# A minibinder against an Asgard pyridoxamine 5'-phosphate oxidase domain protein

A tryptophan sits in a loop of the target, just before a short helical stretch containing an aspartate, a glycine and a tyrosine. The target is a pyridoxamine 5'-phosphate oxidase N-terminal domain-containing protein from the Asgard group, and the binder is an 84-residue helical minibinder. All structures and binding outcomes here are computer predictions, with no assay behind them.

Target sequence: MKCMKIEDVIDYFKTQPLMYLATIDGDKPKVRPMTLIYHKDTCWFVSIAGRKKIKELEANSFVEFAINPQDREDMSTIRGTGKTILIDDAEIRQDLANAIPWFDGYWESAEDPRFYLYKIDLEKISVQIPVKRDIHIFDLKTGDTEIKSE

Starting binder: MRELRRLLRLSRSRDREKFEELIEIVDELIEIFEEEGEDFAVRFLRELKEAAEEAAEDPDDEEKLARLRERARNYVGFMFSAED

Predicted starting complex, target first:
């Protein structure tokens, strides 16, 4: 019997899937589709300037995302929770600008002040297993794994 | 939004028929964006179309499948970077 491992979920992140990213606006949740960028063992996302989520994340960095891997039979809903970090470091910004194929569609350079790069500092990942209806929970701060029914 | 998710699903299949369906969708999108003057969207869609045509010719070729999925991600990544 093959057990779901964190590496299986990370392999899925490498496909840079569509995620629905939830942020907090005061006491109200907000959600939108984003591309999850996986690069150097880290999850990231980008935004153009002027978007509402930028001020939301500045005020409250906690996020949750959900991914529905409709192209897989061995996993369904993946959830990730953690905190975002806005990246100001020039080397990291240049590295991600080089790694993003659509970068030049929006930004002139990695120094462009309209280029917002966020790292997601993940705390937990959960994945729902189809058929068995198990949920595998990976606590990324402790390294613990928990399996729940339903 | 529904069309973007369908585009991603089709690009991750291994079926010639699915790739032909994808090409049809991409052609419709190219026509729309050309009329709107959206040059970057058209560029990414044309790259996606080419990759889909190559994959449809040889749906067992892992390199062509990987290229198709990469081109689909490029288009979707471009489209979603502007989300609120």
């Amino acid at each position: 019997m093959k057990c779901m491992k964190i590496e299986d979920v990370i392999d899925y992140f490498k496909t840079q899937p569509l995620m629905y990213l939830a942020t907090i606006d005061g006491d109200k949740p907000k959600v939108r589709p984003m591309t999850l960028i996986y690069h150097k063992d880290t999850c990231w996302f980008v935004s153009i300037a002027g978007r509402k989520k930028i001020k939301e994340l500045e005020a409250n960095s906690f996020v949750e995302f959900a991914i529905n891997p409709q192209d897989r039979e061995d996993m369904s809903t993946i959830r990730g929770t953690g905190k975002t970090i806005l990246i100001d470091d020039a080397e990291i910004r240049q590295d991600l600008a080089n790694a993003i194929p659509w970068f030049d569609g929006y930004w002139e350079s990695a120094e462009d002040p309209r280029f917002y790069l966020y790292k997601i500092d993940l705390e937990k990942i959960s994945v729902q297993i189809p058929v068995k209806r198990d949920i595998h929970i990976f606590d990324l701060k402790t390294g613990d794994t928990e399996i729940k029914s339903e | 939004m529904r069309e973007l998710r369908r585009l991603l699903r089709l690009s991750r299949s291994r079926d010639r028929e699915k790739f032909e369906e994808l090409i049809e969708i991409v052609d419709e999108l190219i026509e729309i964006f050309e009329e709107e003057g959206e040059d970057f969207a058209v560029r990414f869609l044309r790259e996606l179309k080419e990759a889909a045509e190559e994959a449809a010719e040889d749906p067992d070729d892992e390199e062509k499948l990987a290229r198709l999925r990469e081109r689909a991600r490029n288009y979707v990544g471009f489209m979603f970077s502007a989300e609120d």

Each variant is built on, and compared with, the template, meaning the best design so far. Swaps are always in the binder.

## The tail and the last helix

Q: The binder's tail lies against the target, Glu83 on Arg32 and Pro33, Asp84 on Lys52, and both hydrogen-bond to Lys53. What do E83Q and D84Y do together?

A: Predicted affinity decreases. The variant cannot be placed reliably on the target, so contacts offer no explanation, and neither swap can be singled out.

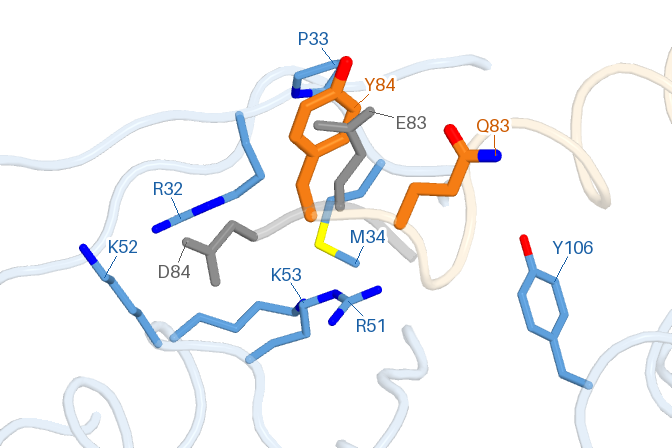
E83Q and D84Y near the target's Arg32, Pro33, Lys52 and Lys53, with old side chains gray, new ones orange and target residues blue. These views use one predicted model apiece and draw its polar contacts as dashes; the text counts only contacts that most of the models share.

Q: Phe78, in helix 4, rests against the target's Trp102, Gly105 and Tyr106. How does F78T fare?

A: It is predicted to bind far worse, and its placement is uncertain. Threonine is probably too small to cover this aromatic surface.

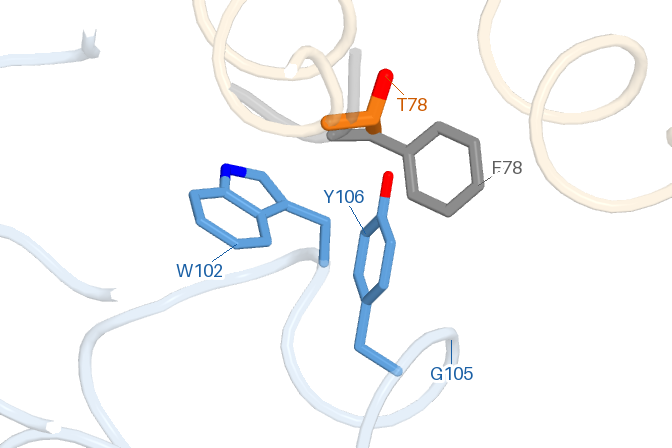
F78T beside the target's Trp102, Gly105 and Tyr106.

## Helix 1 and the edge of helix 3

Q: Met1 touches the target's Pro33, and Arg12 forms a salt bridge with its Asp71. What follows from M1V with R12G?

A: Predicted affinity is essentially unchanged, and the template stays. Valine still reaches Pro33, while glycine makes no lasting contact, suggesting that this salt bridge contributes little.

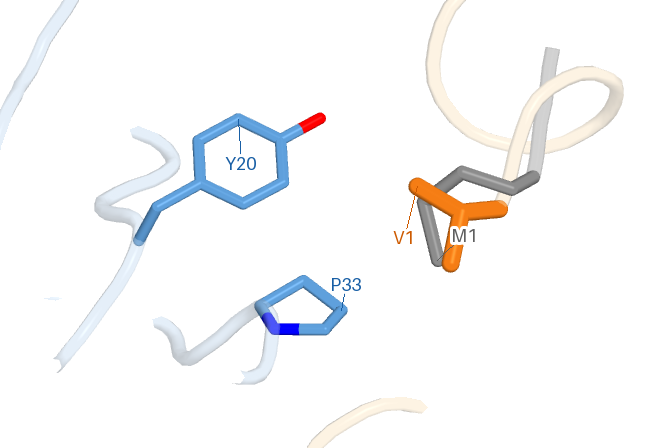
M1V with the target's Tyr20 and Pro33.

Q: Arg5 leans on the target's Leu18, and Phe40 on its Asp104 and Gly105. What about R5E with F40N?

A: The pair is predicted to bind far more tightly and becomes the template. Glu5 keeps Leu18 and hydrogen-bonds to the target's Tyr20. Asn40 bonds to the backbone of Gly105, which the binder's Phe44 now also touches. Either new bond may help, but the credit cannot be divided.

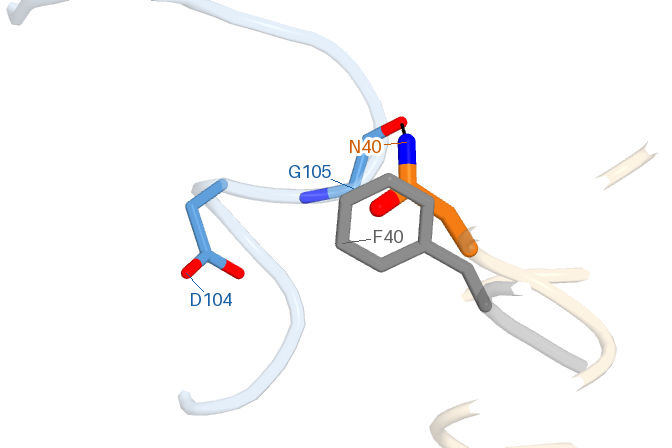
F40N beside the target's Asp104 and Gly105.

Q: With Glu5 now meeting the target's Leu18 and Tyr20, what does E5N do?

A: Predicted affinity decreases. Asparagine only grazes Leu18 and loses the Tyr20 bond, probably because it is too short.

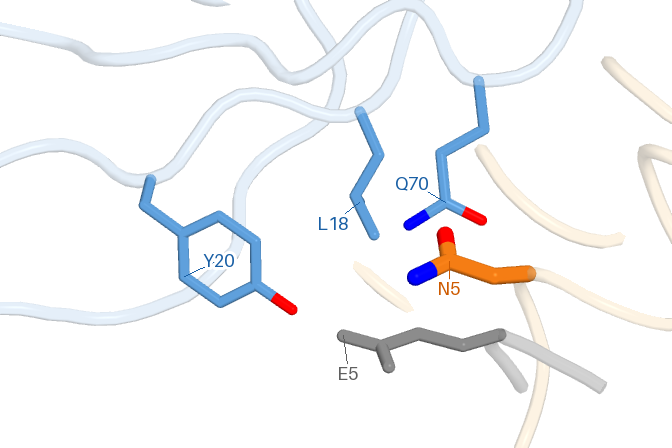
E5N near the target's Leu18, Tyr20 and Gln70.

## The faces of helices 3 and 4

Q: Arg12 now just brushes the target's Asp71. Ser81 hydrogen-bonds to the target's Trp102, pairs backbones with Ile48 and touches Tyr106. What happens with R12H and S81N?

A: The combination is computed to be strongly unfavorable. His12 touches Asp71, and Asn81 lies against Trp102 and Tyr106 without serine's hydrogen bonds. The binder's Gly77 also loses its backbone bond to Trp102. Since position 12 tolerated glycine, Asn81 is the likelier cause.

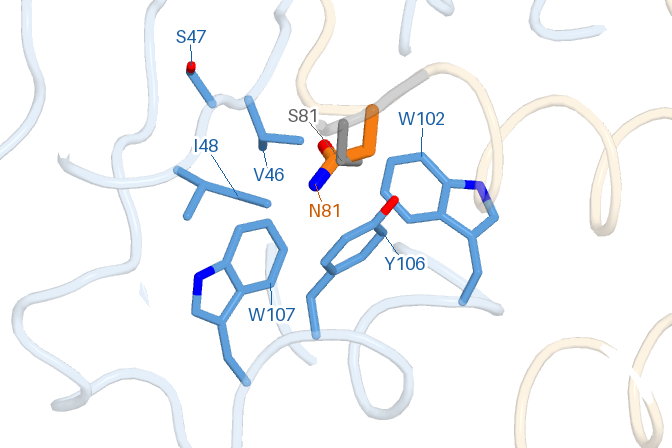
S81N among the target's Ile48, Trp102 and Tyr106.

Q: Arg73 hydrogen-bonds to the backbone of the target's Thr15. How does R73E compare?

A: It is predicted to bind much more weakly. Glutamate scarcely reaches Thr15 or the target's Trp102. It cannot donate arginine's hydrogen bond, though the reversed charge may matter more.

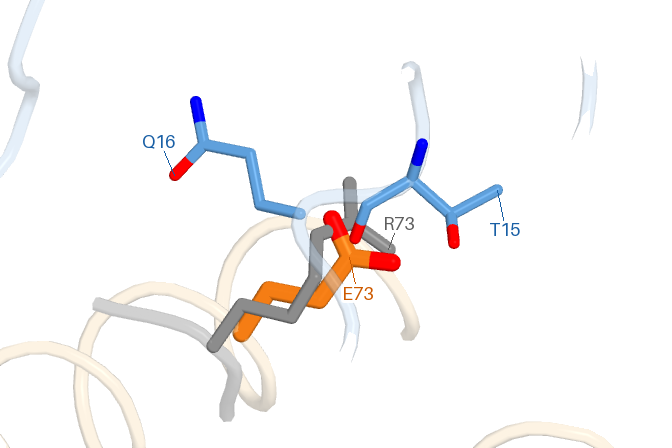
R73E near the target's Thr15 and Gln16.

Q: Phe44, in helix 3, covers the target's Trp102 and Gly105. What does F44A bring?

A: The variant is predicted to bind worse. Alanine makes no stable contact, and the binder's Arg43 loses its salt bridge to the target's Asp104. The ring likely both buries the tryptophan and steadies its neighbor.

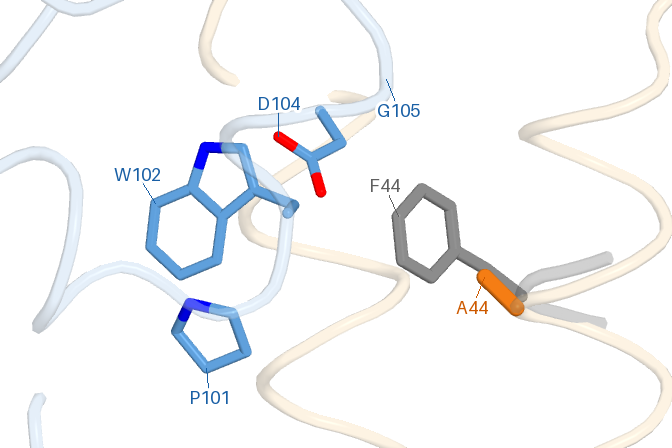
F44A near the target's Trp102, Asp104 and Gly105.

Q: Ala82 hydrogen-bonds through its backbone to the target's Arg51. What is the effect of A82L?

A: Predicted affinity decreases sharply. Leucine keeps that bond and reaches the target's Val46, Ser47, Ile48, Tyr106 and Trp107. However, the binder's Gly77 loses its bond to Trp102, and its Phe44 and Phe80 lose contacts. The extra bulk probably shifts helix 4, so touching more need not mean fitting better.

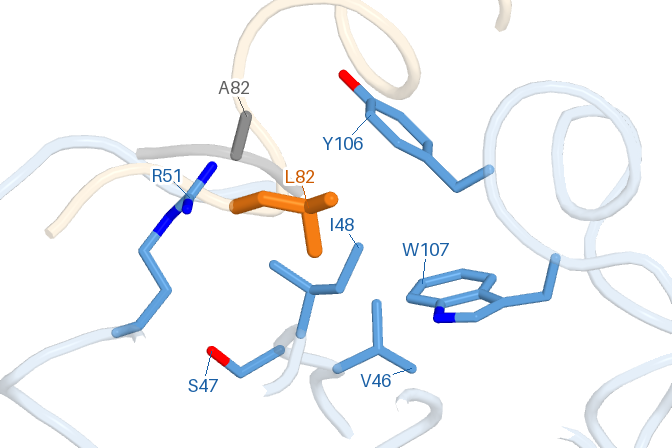
A82L among the target's Val46, Ile48, Tyr106 and Trp107.

Q: Arg43 pairs with the target's Asp104, and Phe78 lies on its Trp102, Gly105 and Tyr106. How do R43Y and F78K fare?

A: Together they are computed to be highly unfavorable, with no dependable placement on the target. Losing the Phe78 ring again is a plausible cause, but the swap at 43 may contribute.

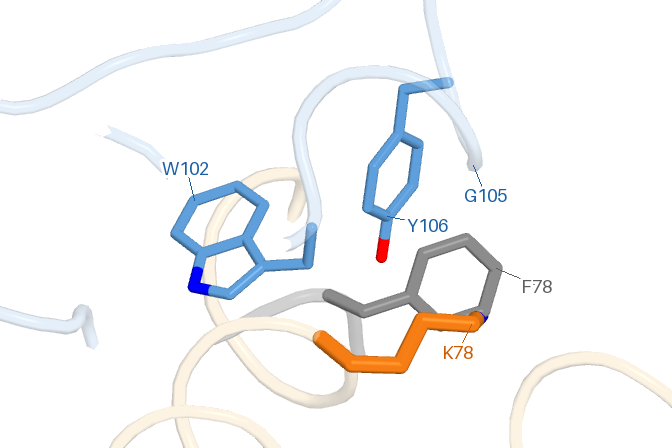
F78K beside the target's Trp102, Gly105 and Tyr106.

Q: Asn40 touches the target's Gly105 and bonds to its backbone. What does N40G do?

A: Predicted affinity decreases greatly. Glycine no longer engages the target. The lost hydrogen bond probably matters, and glycine may also loosen helix 3.

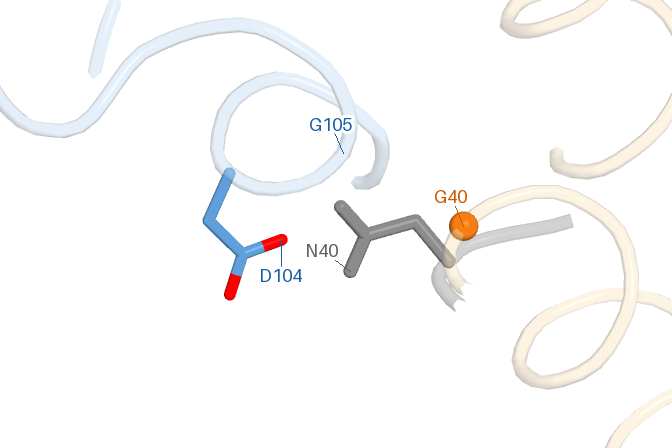
N40G near the target's Asp104 and Gly105.

## The C-terminal tail

Q: Glu83 rests on the target's Arg32 and Pro33, with a backbone bond to Lys53. What about E83Q alone?

A: This variant is predicted to bind better and becomes the template. Glutamine keeps the same contacts, while the binder's Ala82 gains the target's Ile48 and its Asp84 leaves Arg51. These shifts do not clearly explain why removing an acid near basic residues helps.

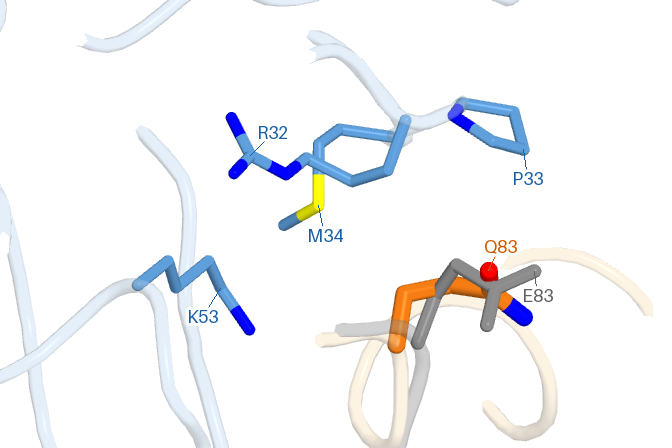
E83Q beside the target's Arg32, Pro33 and Lys53.

Q: Asp84 touches the target's Lys52 and makes hydrogen bonds involving backbone atoms with Arg32, Lys52 and Lys53. What comes of D84E?

A: Predicted affinity holds about level, so Asp84 stays. Glutamate preserves those bonds and reaches the target's Arg51, while the binder's Arg73 lets go of Thr15 and Gln16. Either acid seems to suit this basic patch.

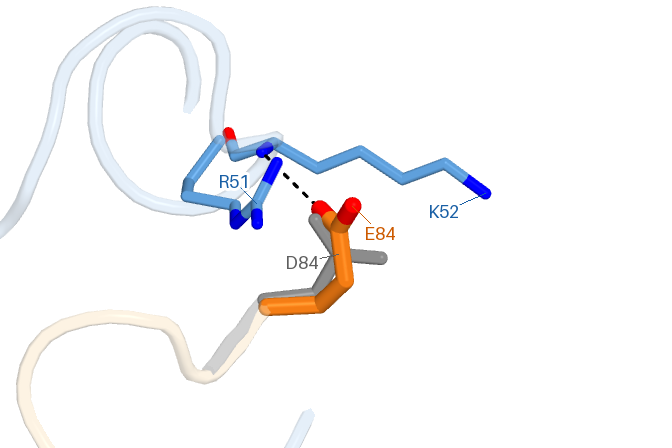
D84E beside the target's Arg51 and Lys52.

Q: With Asp84 held by those same target residues, how does D84Y alone fare?

A: It is predicted to bind far more weakly. Tyrosine has backbone bonds to Arg32 and Lys53 but loses Lys52. A bulky neutral ring apparently cannot replace the acid, which may also explain the result when it accompanied E83Q.

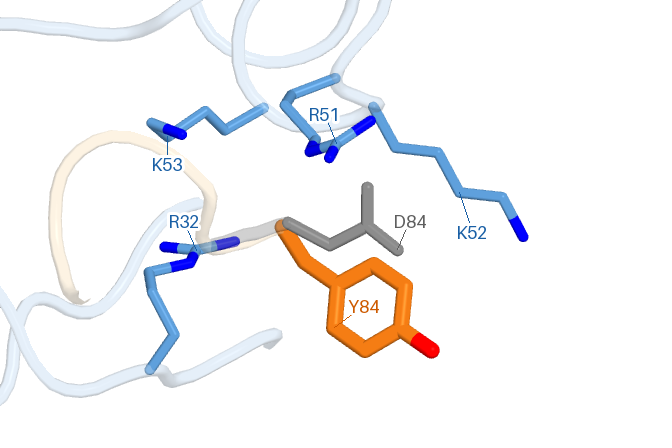
D84Y among the target's Arg32, Arg51, Lys52 and Lys53.

## The aspartate and the target's strands

Q: Arg43 forms a salt bridge with the target's Asp104. What does R43I do?

A: The swap is computed to be unfavorable. Isoleucine holds no contact with the target, presumably lacking both the reach and the charge.

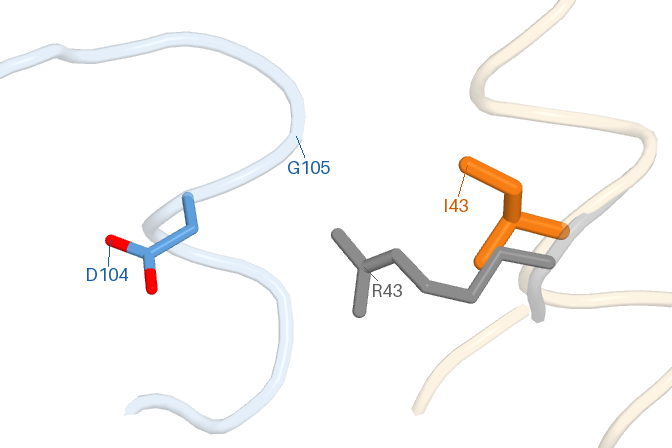
R43I near the target's Asp104 and Gly105.

Q: Leu8 skims the target's Leu18, while Ala82 touches its Ile48 and bonds to Arg51. What follows from L8M with A82Y?

A: Predicted affinity decreases steeply. Met8 makes no persistent contact. Tyr82 adds the target's Tyr106, but the binder's Ser81 loses its backbone pairing with Ile48, and its Arg73 leaves Thr15 and Gln16. As with leucine, crowding at 82 is likely, although L8M is not tested separately.

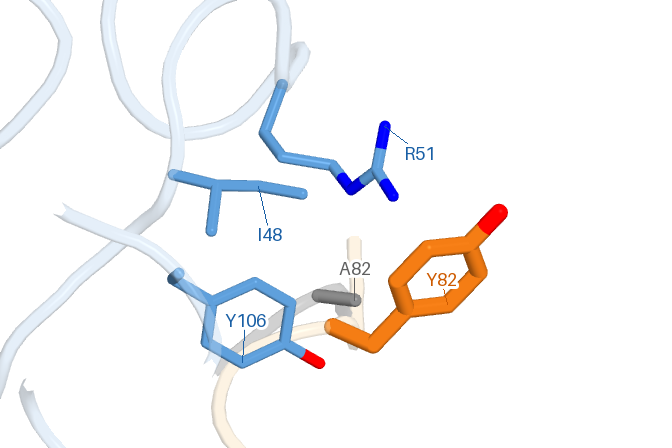
A82Y among the target's Ile48, Arg51 and Tyr106.

Q: Phe80 sits on the target's Leu18, Pro33 and Met34. How does F80L compare?

A: Predicted affinity increases, and this becomes the template. Leucine touches the same residues and may fit this nonpolar strand surface more comfortably, though the contacts do not show why. The binder's Arg73 loses its bond to Thr15, so that bond alone probably does not account for the R73E result.

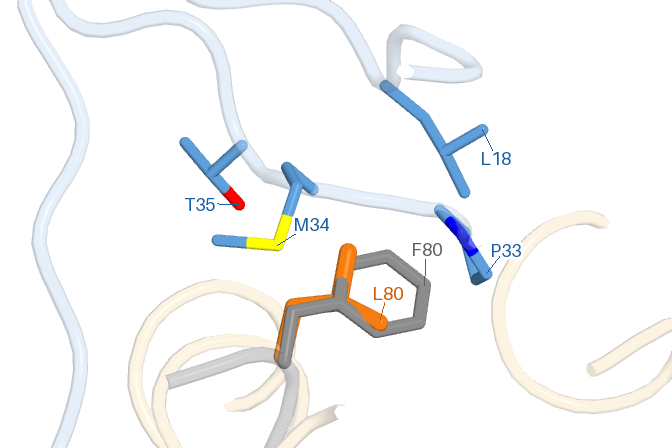
F80L against the target's Leu18, Pro33 and Met34.

Q: Arg43 pairs with the target's Asp104, and Val76 lightly brushes its Thr35. What about R43L with V76I?

A: The pair is predicted to bind worse. Leu43 loses the salt bridge, and Ile76 still hardly meets Thr35. Given R43I, the missing arginine is the likely reason.

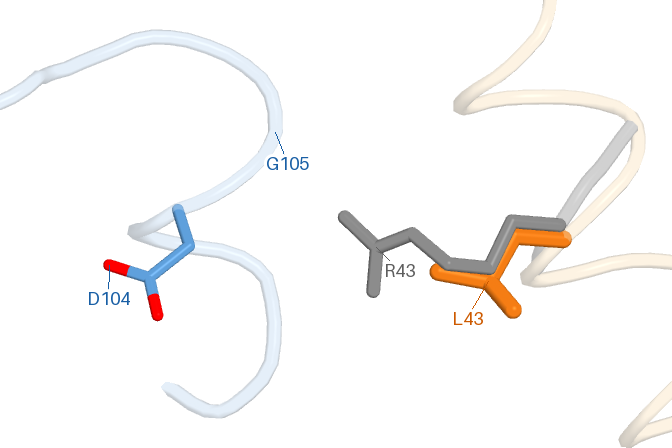
R43L near the target's Asp104 and Gly105.

Q: Ser81 bonds to the target's Trp102 and Ile48 and touches Tyr106. What does S81T do?

A: Predicted affinity barely moves, and serine stays. Threonine retains those bonds and also touches the target's Val46, Ser47 and Trp107. Keeping a short side chain with a hydroxyl seems to matter more than the added packing.

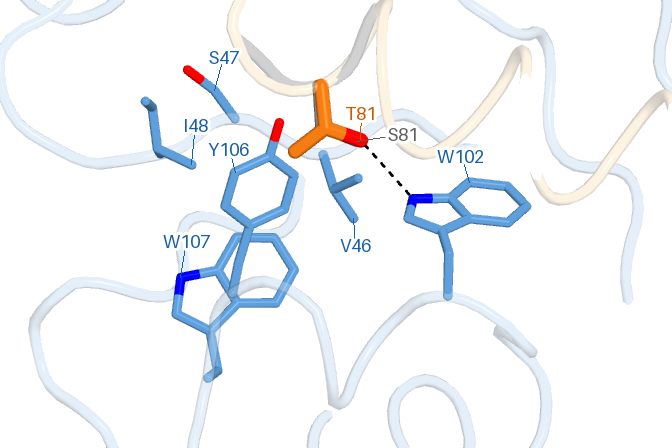
S81T among the target's Val46, Ile48, Trp102, Tyr106 and Trp107.

## The interface as a whole

The best design carries R5E, F40N, F80L and E83Q. It is predicted to bind far more tightly than the start, with a confidently modelled interface.

Final binder: MRELERLLRLSRSRDREKFEELIEIVDELIEIFEEEGEDNAVRFLRELKEAAEEAAEDPDDEEKLARLRERARNYVGFMLSAQD

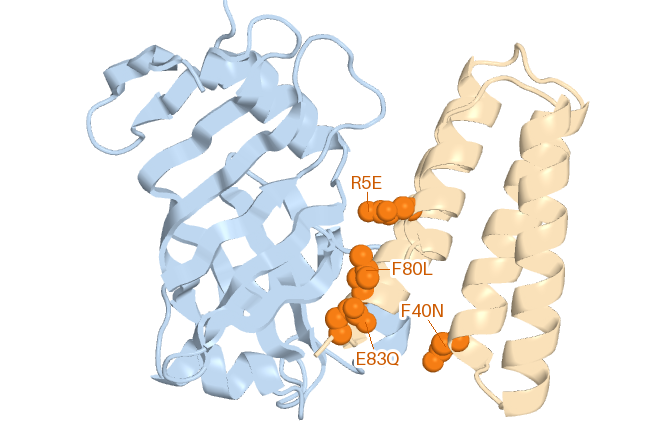
The final complex, with the target pale blue, the binder pale orange and the side chains that differ from the start as orange spheres.

Around the target's Trp102, Gly105 and Tyr106, the predictions favor aromatic rings at binder positions 44 and 78, with serine or threonine at 81. They favor Asn40 for the Gly105 backbone, Arg43 for Asp104 and Glu5 for Tyr20. Leucine is preferred to phenylalanine at 80, glutamine to glutamate at 83, and an acid to tyrosine at 84, beside the target's Lys52. Positions 1 and 12 appear tolerant.

The predictions disfavor glutamate at 73, glycine at 40, aliphatic residues at 43 and loss of either aromatic ring. They also favor keeping position 82 small, since bulk there appears to disturb the hydrogen bonds that seat helix 4.